Engineer: The target is ribosomal protein S17 from Acrasis kona, or possibly one domain of it: MTNQRTSLIGRTLNILYKNYRGVVEKRRITIMSTFEGKTEYHPTHQQFIKAHYHERNDTRDFAVDDIIQFEFEEE

The starting binder is an antibody Fv: VH: EVQLQQSGAELVKAGASVKLSCPASGLKSTYFAEHWVKQRPEQGLEWIGRIFSFFGHTKFDPKFQGKATITADTSSNTAYLQLSSLTSEDTAVYYCARDYELKMKYWGQGTTLTVSS VL: DIQMTQSSSSFSVSLGDRVTITCKATEDLRGYLAWYQQKPGSAPRLLISGASSLVTGVPSRFSGSGSGKDYTLSITSLQTEDVATYYCQQYDSLPFTFGGGTKLEIK

Computed backbone of the complex, before any changes:
Amino acid sequence: MTNQRTSLIGRTLNILYKNYRGVVEKRRITIMSTFEGKTEYHPTHQQFIKAHYHERNDTRDFAVDDIIQFEFEEE
Amino acid sequence: EVQLQQSGAELVKAGASVKLSCPASGLKSTYFAEHWVKQRPEQGLEWIGRIFSFFGHTKFDPKFQGKATITADTSSNTAYLQLSSLTSEDTAVYYCARDYELKMKYWGQGTTLTVSS
Amino acid sequence: DIQMTQSSSSFSVSLGDRVTITCKATEDLRGYLAWYQQKPGSAPRLLISGASSLVTGVPSRFSGSGSGKDYTLSITSLQTEDVATYYCQQYDSLPFTFGGGTKLEIK
């Protein structure tokens, strides 16, 4: 089977994402990599997307469990 | 035209398992987000869970943890709901729904599951 | 879990009526609320998302409003095809939860 995660690097998503304070916002992110692990705000082992966060123009880790909905942007 | 053409009605004995399918057509995306919703006449609509086919990542309402399994086959554009250890409480109509524009836009016609003793 | 309450389970209505259906949440939804229409034997149909955003193809006689915990679906000039059950649904947090539904019945 094709490695689907590698084929998605550089793709842009629009997501509804719930942050650590419980606030939901639409965010535009471009996938840089994916990983499993823990972060400061997510102490349990889980899936993440490392991405460019367009609204803030920086790199962030997004917990997949906290993504409420998503859609890939059209190319 | 987008269509979610769910598998047909099922009559299944208590204690068994069942796997319902939700093939979709008319959507261009290789990867999808898909939900399952249960409806009983007196119980209204209950969200079971969702899958992101991108990772095979699922999240469930705690009430369905251990009861429901959701899987996806991206090559056939199909999602599945498996229900285990069936009881009369599982008798219901089951809908699949696909995200489009960040909302549950497209719905299948529903699959009626009847659990007999 | 966020509980969703539709206080009226049914309304008796007449064609041409203005109908208002209410929905109350136990937590602030920040506008992440959807409305669905369901007719017997059919799947729910998404009418409104974001509390007030009408989905393409839905008649303009439908509108939504509200904020915080309190939301309203309005139908102006009720038509025969609007006789159905209406559900609110929050998508502020998982699990998604639905109101109990409000059924419109012709008097």

Numbering is sequential along each chain. What does the site look like?

Analyst: It is mostly strands and loops. The VH loops meet a hydrophobic patch formed by target L8, I49, V64, I67, F70 and F72, along with polar D65, Q69 and E71. VL reaches target L16, K18, V24 and I68. All structures and binding effects here are computed, and none has been checked by experiment.

Engineer: What happens in the first trial, VH H57N/VL D92F?

Analyst: Predicted affinity is much higher, so this becomes the parent sequence, the design on which further substitutions are made. In CDR-H2, N57 keeps histidine's contact with target V64 and hydrogen bond to D65. In CDR-L3, F92 trades a salt bridge with target K18 for packing against V24. That hydrophobic contact may help, but the pose shifts and neither substitution can be credited alone.

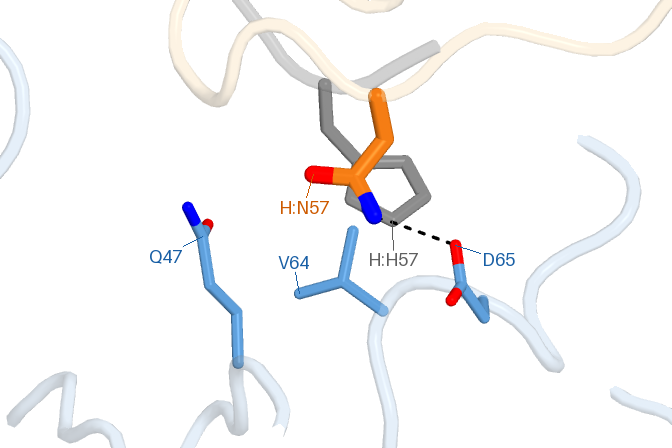
VH H57N is shown near target Q47, V64 and D65, with the old side chain gray, the new one orange and target residues blue. Only one of the repeated predictions is pictured each time, with dashes for its possible hydrogen bonds; the discussion ignores those that don't recur across predictions.

Engineer: What about VH A33D/VL L94F?

Analyst: The predicted effect is strongly negative. VH D33 reaches target F70, where alanine has no stable contact, while VL residue 94 lies against target I68 either way. The binder shifts and VH F55 loses target L8 and F70. This trial alone cannot assign the blame.

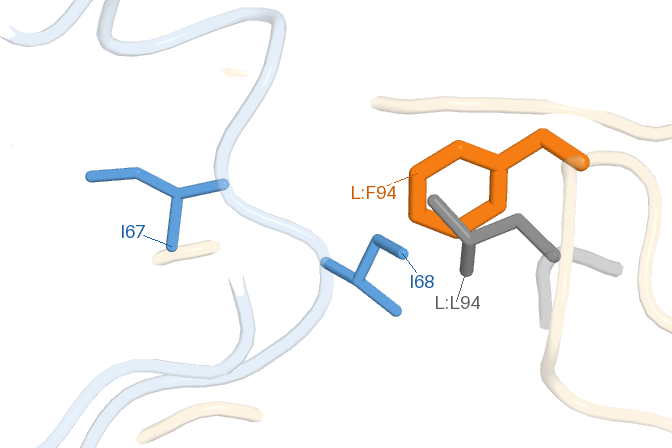
VL L94F is shown beside target I67 and I68.

Engineer: And VH D99V, in CDR-H3?

Analyst: Predicted affinity is lower. Valine rests against target Q69, which aspartate only grazes. However, the pose moves, separating VH F55 from target L8 and breaking the hydrogen bond from VL R30 to the target V24 backbone. Those losses may outweigh the added packing.

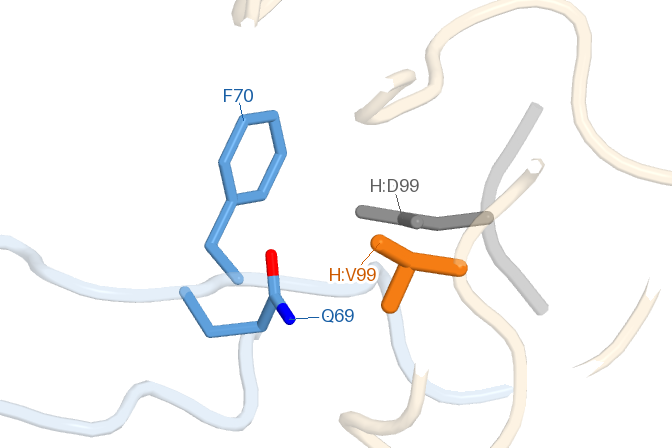
VH D99V is shown with target Q69 and F70.

Engineer: How does VL L94F do alone?

Analyst: It has a large negative predicted effect. Both side chains touch target I68, so the ring finds no new partner, while VH F52 loses target Q69 and VH F55 loses target L8 and F70. Extra bulk here in CDR-L3 seems to displace the binder.

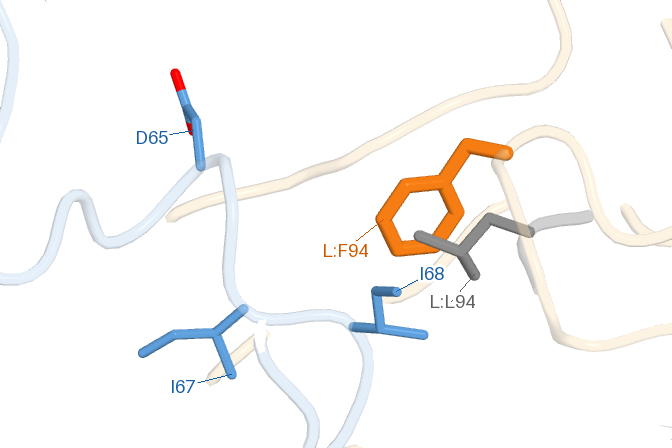
VL L94F is shown with target D65, I67 and I68.

Engineer: What does VL Y32F do in CDR-L1?

Analyst: Predicted affinity is far lower. The ring keeps target L16 and adds V24, but the pose shifts, VL R30 loses its bond to that valine's backbone, and VH F55 leaves target F70. The hydroxyl appears to matter, although it has no clear partner in the parent sequence to explain why.

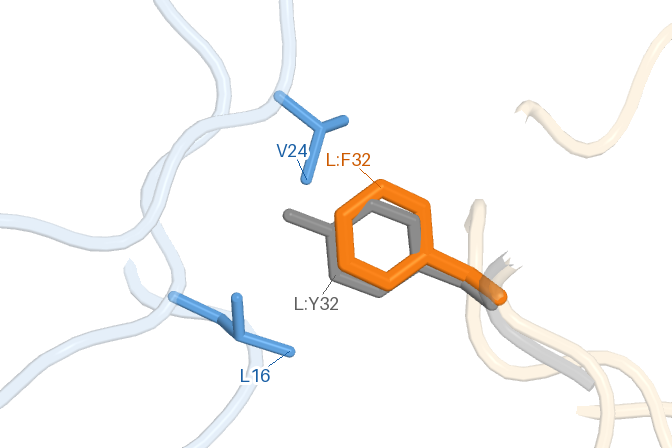
VL Y32F is shown near target L16 and V24, with the old binder laid onto the new pose.

Engineer: And VH F52L, in CDR-H2?

Analyst: The predicted effect is negative. Leucine retains target I67 and F70 but gives up Q69, and VH F55 slips away from target L8 and T34. A broad aromatic face probably fills this spot better than a smaller, branched side chain.

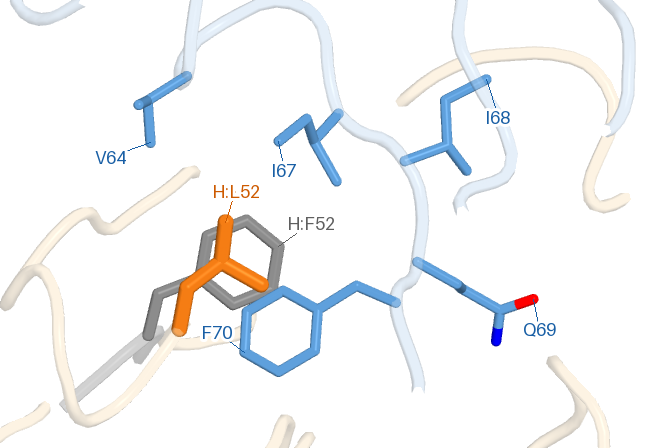
VH F52L is shown among target V64, I67, I68, Q69 and F70.

Engineer: What comes of VH T30S/K59R?

Analyst: The pair lowers predicted affinity. Serine lacks threonine's methyl group and loses its contact with target F72. Arginine replaces lysine's packing against target D65 with a hydrogen bond to that residue's backbone. Lost packing is a plausible cause, but either substitution could be responsible.

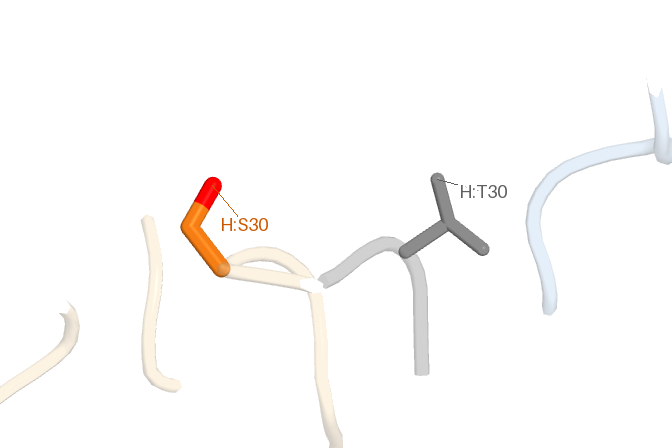
VH T30S is shown with the old binder laid onto the new pose.

Engineer: How about VH Y100S?

Analyst: Its predicted effect is negative. This CDR-H3 tyrosine lies against target E74, whereas serine only brushes E71. VH F55 also loses target L8 and F70 as the pose moves, so the large ring may help position the binder.

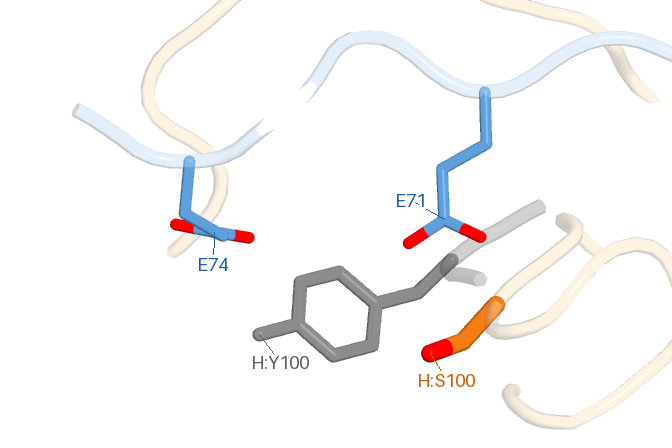
VH Y100S is shown with target E71 and E74.

Engineer: What does VH F54W give?

Analyst: Lower predicted affinity. Phenylalanine makes only glancing contact with target Q4, and tryptophan reaches R5 and L8. Yet neighboring VH F55 loses target L8 and F70 with no overall change of pose, suggesting that the larger ring competes for the same surface.

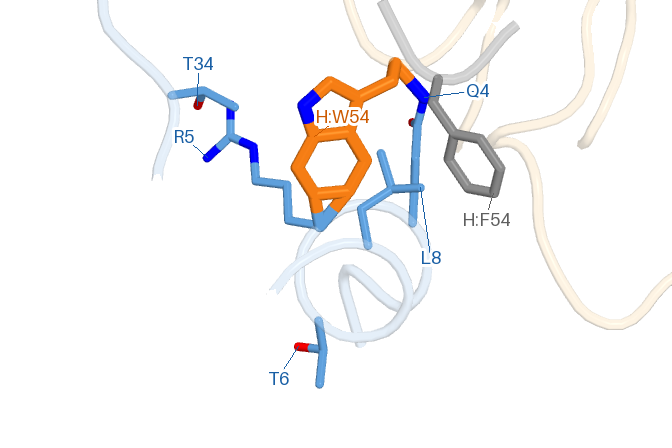
VH F54W is shown with target Q4, R5, T6, L8 and T34.

Engineer: And VH F54N/VL F92Y?

Analyst: Together they have a negative predicted effect. VH N54 touches target L8 and bonds to R5 through its own backbone, while VL Y92 keeps phenylalanine's contact with target V24. Both add polarity near hydrophobic residues, which may be costly, but the contacts offer no clear explanation.

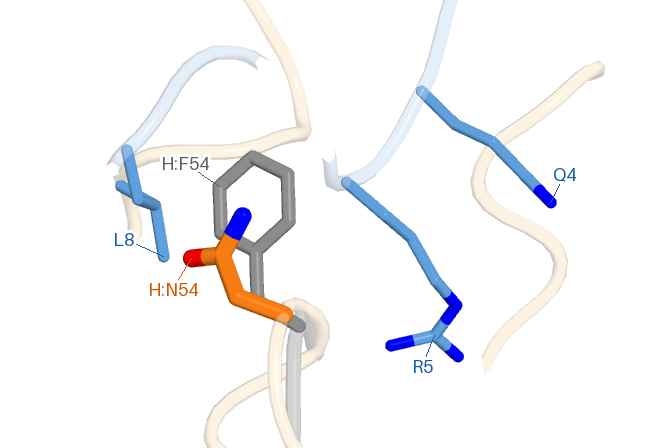
VH F54N is shown near target Q4, R5 and L8.

Engineer: How does VH A33D do alone?

Analyst: Predicted affinity is higher, and the substitution joins the parent sequence. Unlike alanine, this CDR-H1 aspartate lightly touches target F70 and F72. The benefit may be indirect: VL Y32 gains a hydrogen bond to target E71, VL F92 reaches target L16, and VH E101 meets target E74. The single substitutions point to VL L94F as the problem in the earlier pair.

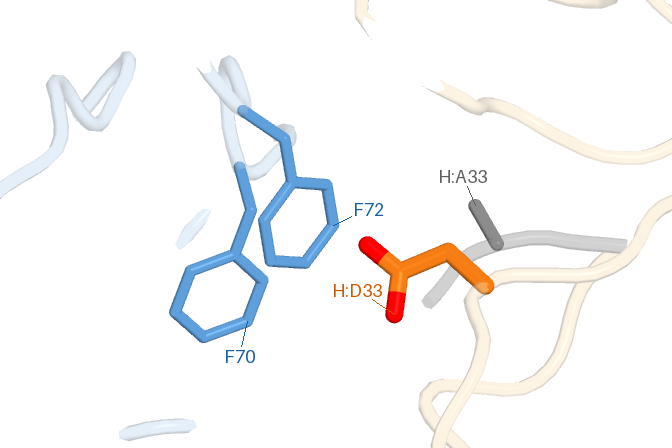
VH A33D is shown beside target F70 and F72.

Engineer: What about VH Y100H?

Analyst: Predicted affinity falls sharply. Tyrosine has no persistent target contact in this parent sequence, and histidine only skims target E71. The pose shifts, taking VH T30 off target Q4 and VH F55 off target F70. As with serine, the result suggests that tyrosine supports the arrangement of the loops.

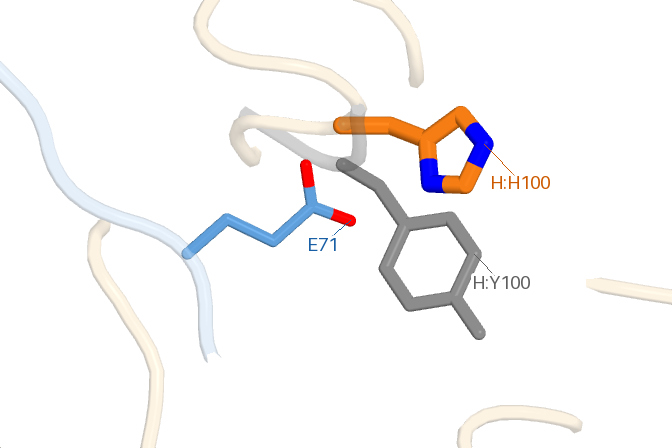
VH Y100H is shown near target E71, with the old binder laid onto the new pose.

Engineer: And VH F54A/D99V?

Analyst: Predicted affinity is essentially unchanged, so the parent sequence stays. VH A54 keeps target L8, exchanges S7 for F72 and bonds to R5 through its own backbone. VH V99 grazes target Q69, F70 and E71, where aspartate has no stable contact. Alanine might offset a cost of valine, but the earlier valine trial uses a different parent sequence.

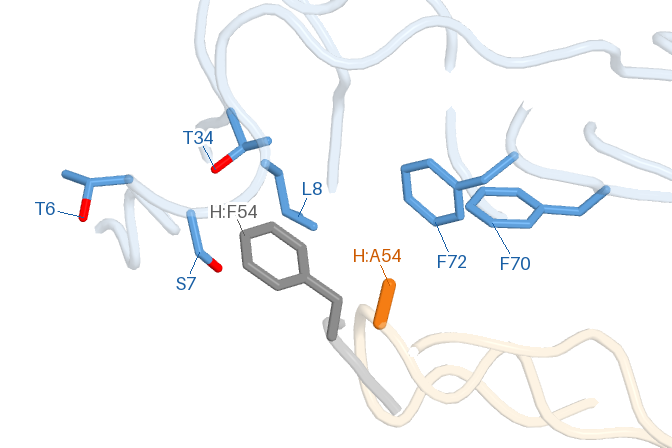
VH F54A is shown with target T6, S7, L8, T34, F70 and F72.

Engineer: What does VH G56S do?

Analyst: The predicted effect is positive, and it is carried into the parent sequence. Neither residue holds a target contact, and VH F52 loses target V64, so the contacts do not explain the gain. Serine is less flexible than glycine and might steady CDR-H2.

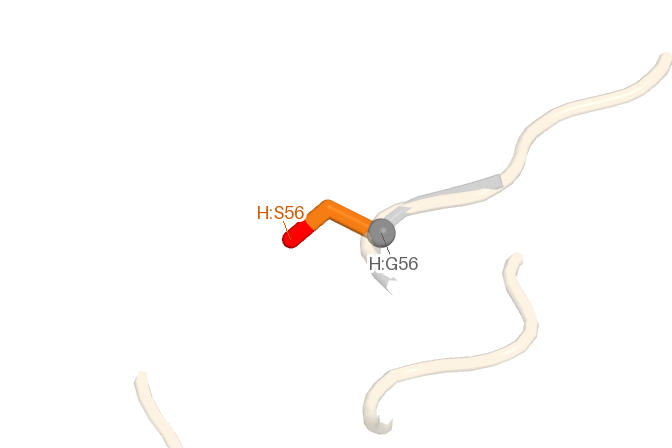
VH G56S is shown in close-up.

Engineer: How about VH D33T?

Analyst: That makes predicted affinity much lower. Threonine exchanges aspartate's packing against target F72 for a hydrogen bond to the F70 backbone. The binder moves, and VH K28 and T30 lose their main-chain hydrogen bonds to the target R5 backbone. That pairing may be worth more than the new bond.

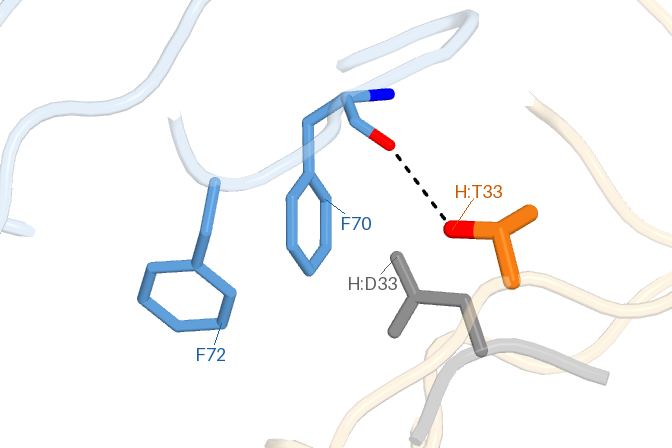
VH D33T is shown beside target F70 and F72.

Engineer: And VH F55P?

Analyst: The predicted effect is strongly negative. Phenylalanine nestles among target L8, T34, Q47, I49, V64 and F70, with its backbone bonded to Q47. Proline keeps only I49 and V64. It lacks both the aromatic surface and a backbone NH, and probably distorts the loop too.

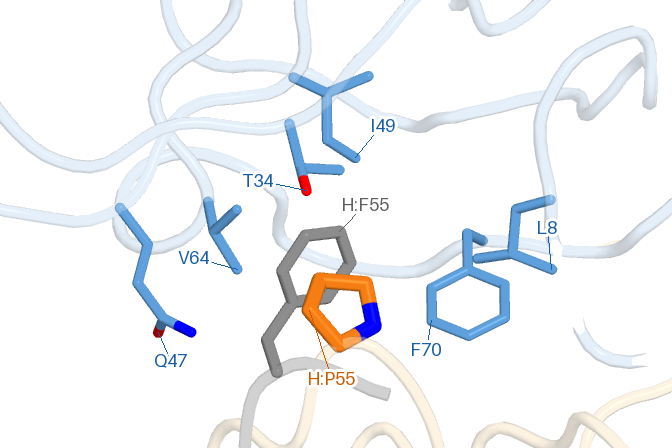
VH F55P is shown among target L8, T34, Q47, I49, V64 and F70.

Engineer: What happens with VH R50K/VL F92I?

Analyst: Predicted affinity drops steeply. VH K50 bonds to the backbone of target I68, whereas arginine bonds to that of I67. VL I92 still touches target V24. The pose shifts and CDR-H1 loses its backbone pairing with target R5, a possible cause that cannot be pinned on either substitution.

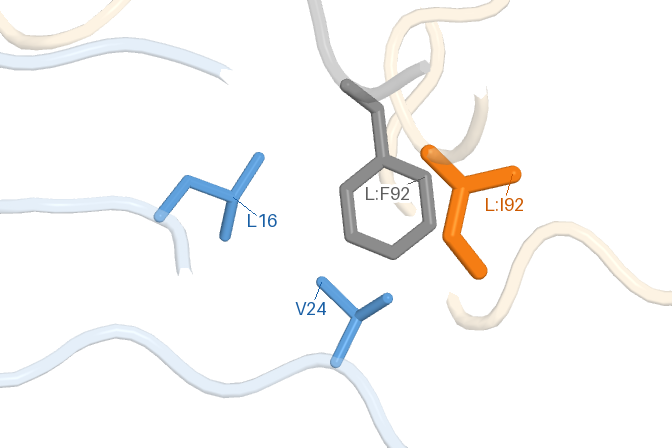
VL F92I is shown with target L16 and V24.

Engineer: And VH F52K?

Analyst: Predicted affinity is far lower. The ring's packing against target I67, Q69 and F70 gives way to contact with V64 and a bond to the I67 backbone, in a different pose. A flexible, charged side chain probably suits this largely hydrophobic patch even less than leucine does.

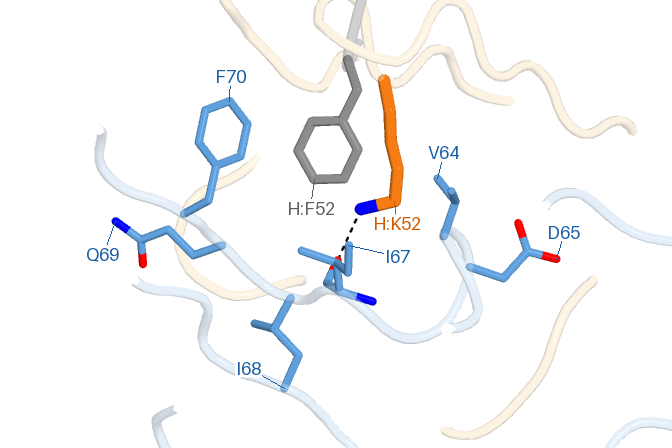
VH F52K is shown among target V64, D65, I67, I68, Q69 and F70.

Engineer: Which design is best overall?

Analyst: The one carrying VH A33D/G56S/H57N and VL D92F. Its predicted affinity is much higher than the starting design's, and its interface is modeled with confidence. Its sequence is: VH: EVQLQQSGAELVKAGASVKLSCPASGLKSTYFDEHWVKQRPEQGLEWIGRIFSFFSNTKFDPKFQGKATITADTSSNTAYLQLSSLTSEDTAVYYCARDYELKMKYWGQGTTLTVSS VL: DIQMTQSSSSFSVSLGDRVTITCKATEDLRGYLAWYQQKPGSAPRLLISGASSLVTGVPSRFSGSGSGKDYTLSITSLQTEDVATYYCQQYFSLPFTFGGGTKLEIK

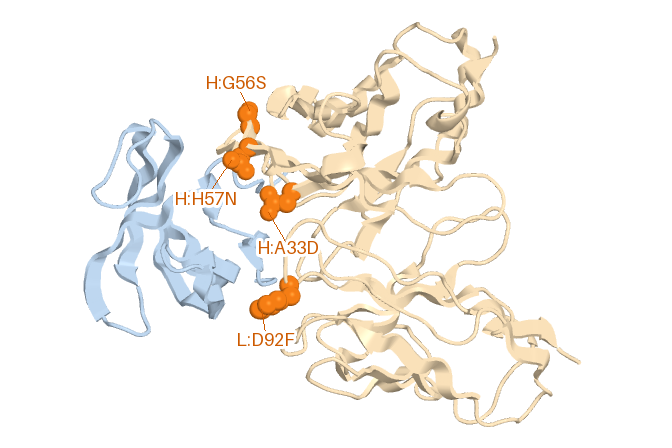
The final complex is shown with the target pale blue, the binder pale orange and side chains that differ from the start as orange spheres.

Engineer: What does this target want from a binder?

Analyst: The predictions favor aromatic rings on its hydrophobic patch: VH F55 among target L8, I49, V64 and F70, and VH F52 against target I67, Q69 and F70. VH Y31 also covers target L8 and F72, though no trial varies it. Hydrogen bonds surround this core, from the VH K28 and T30 backbone to target R5, VH R50 to target I67, and VH N57 and K59 to target D65. On the VL side, the best model places Y32 on target L16 and F92 on target V24.

In supporting positions, the predictions prefer aspartate at VH 33, serine at VH 56 and tyrosine at VH 100. They disfavor extra bulk at VL 94 or VH 54, leucine or lysine at VH 52, proline at VH 55, and removal of the VL Y32 hydroxyl. A new local contact seldom raises predicted affinity when it comes with loosened VH F55 packing or broken backbone pairing with target R5.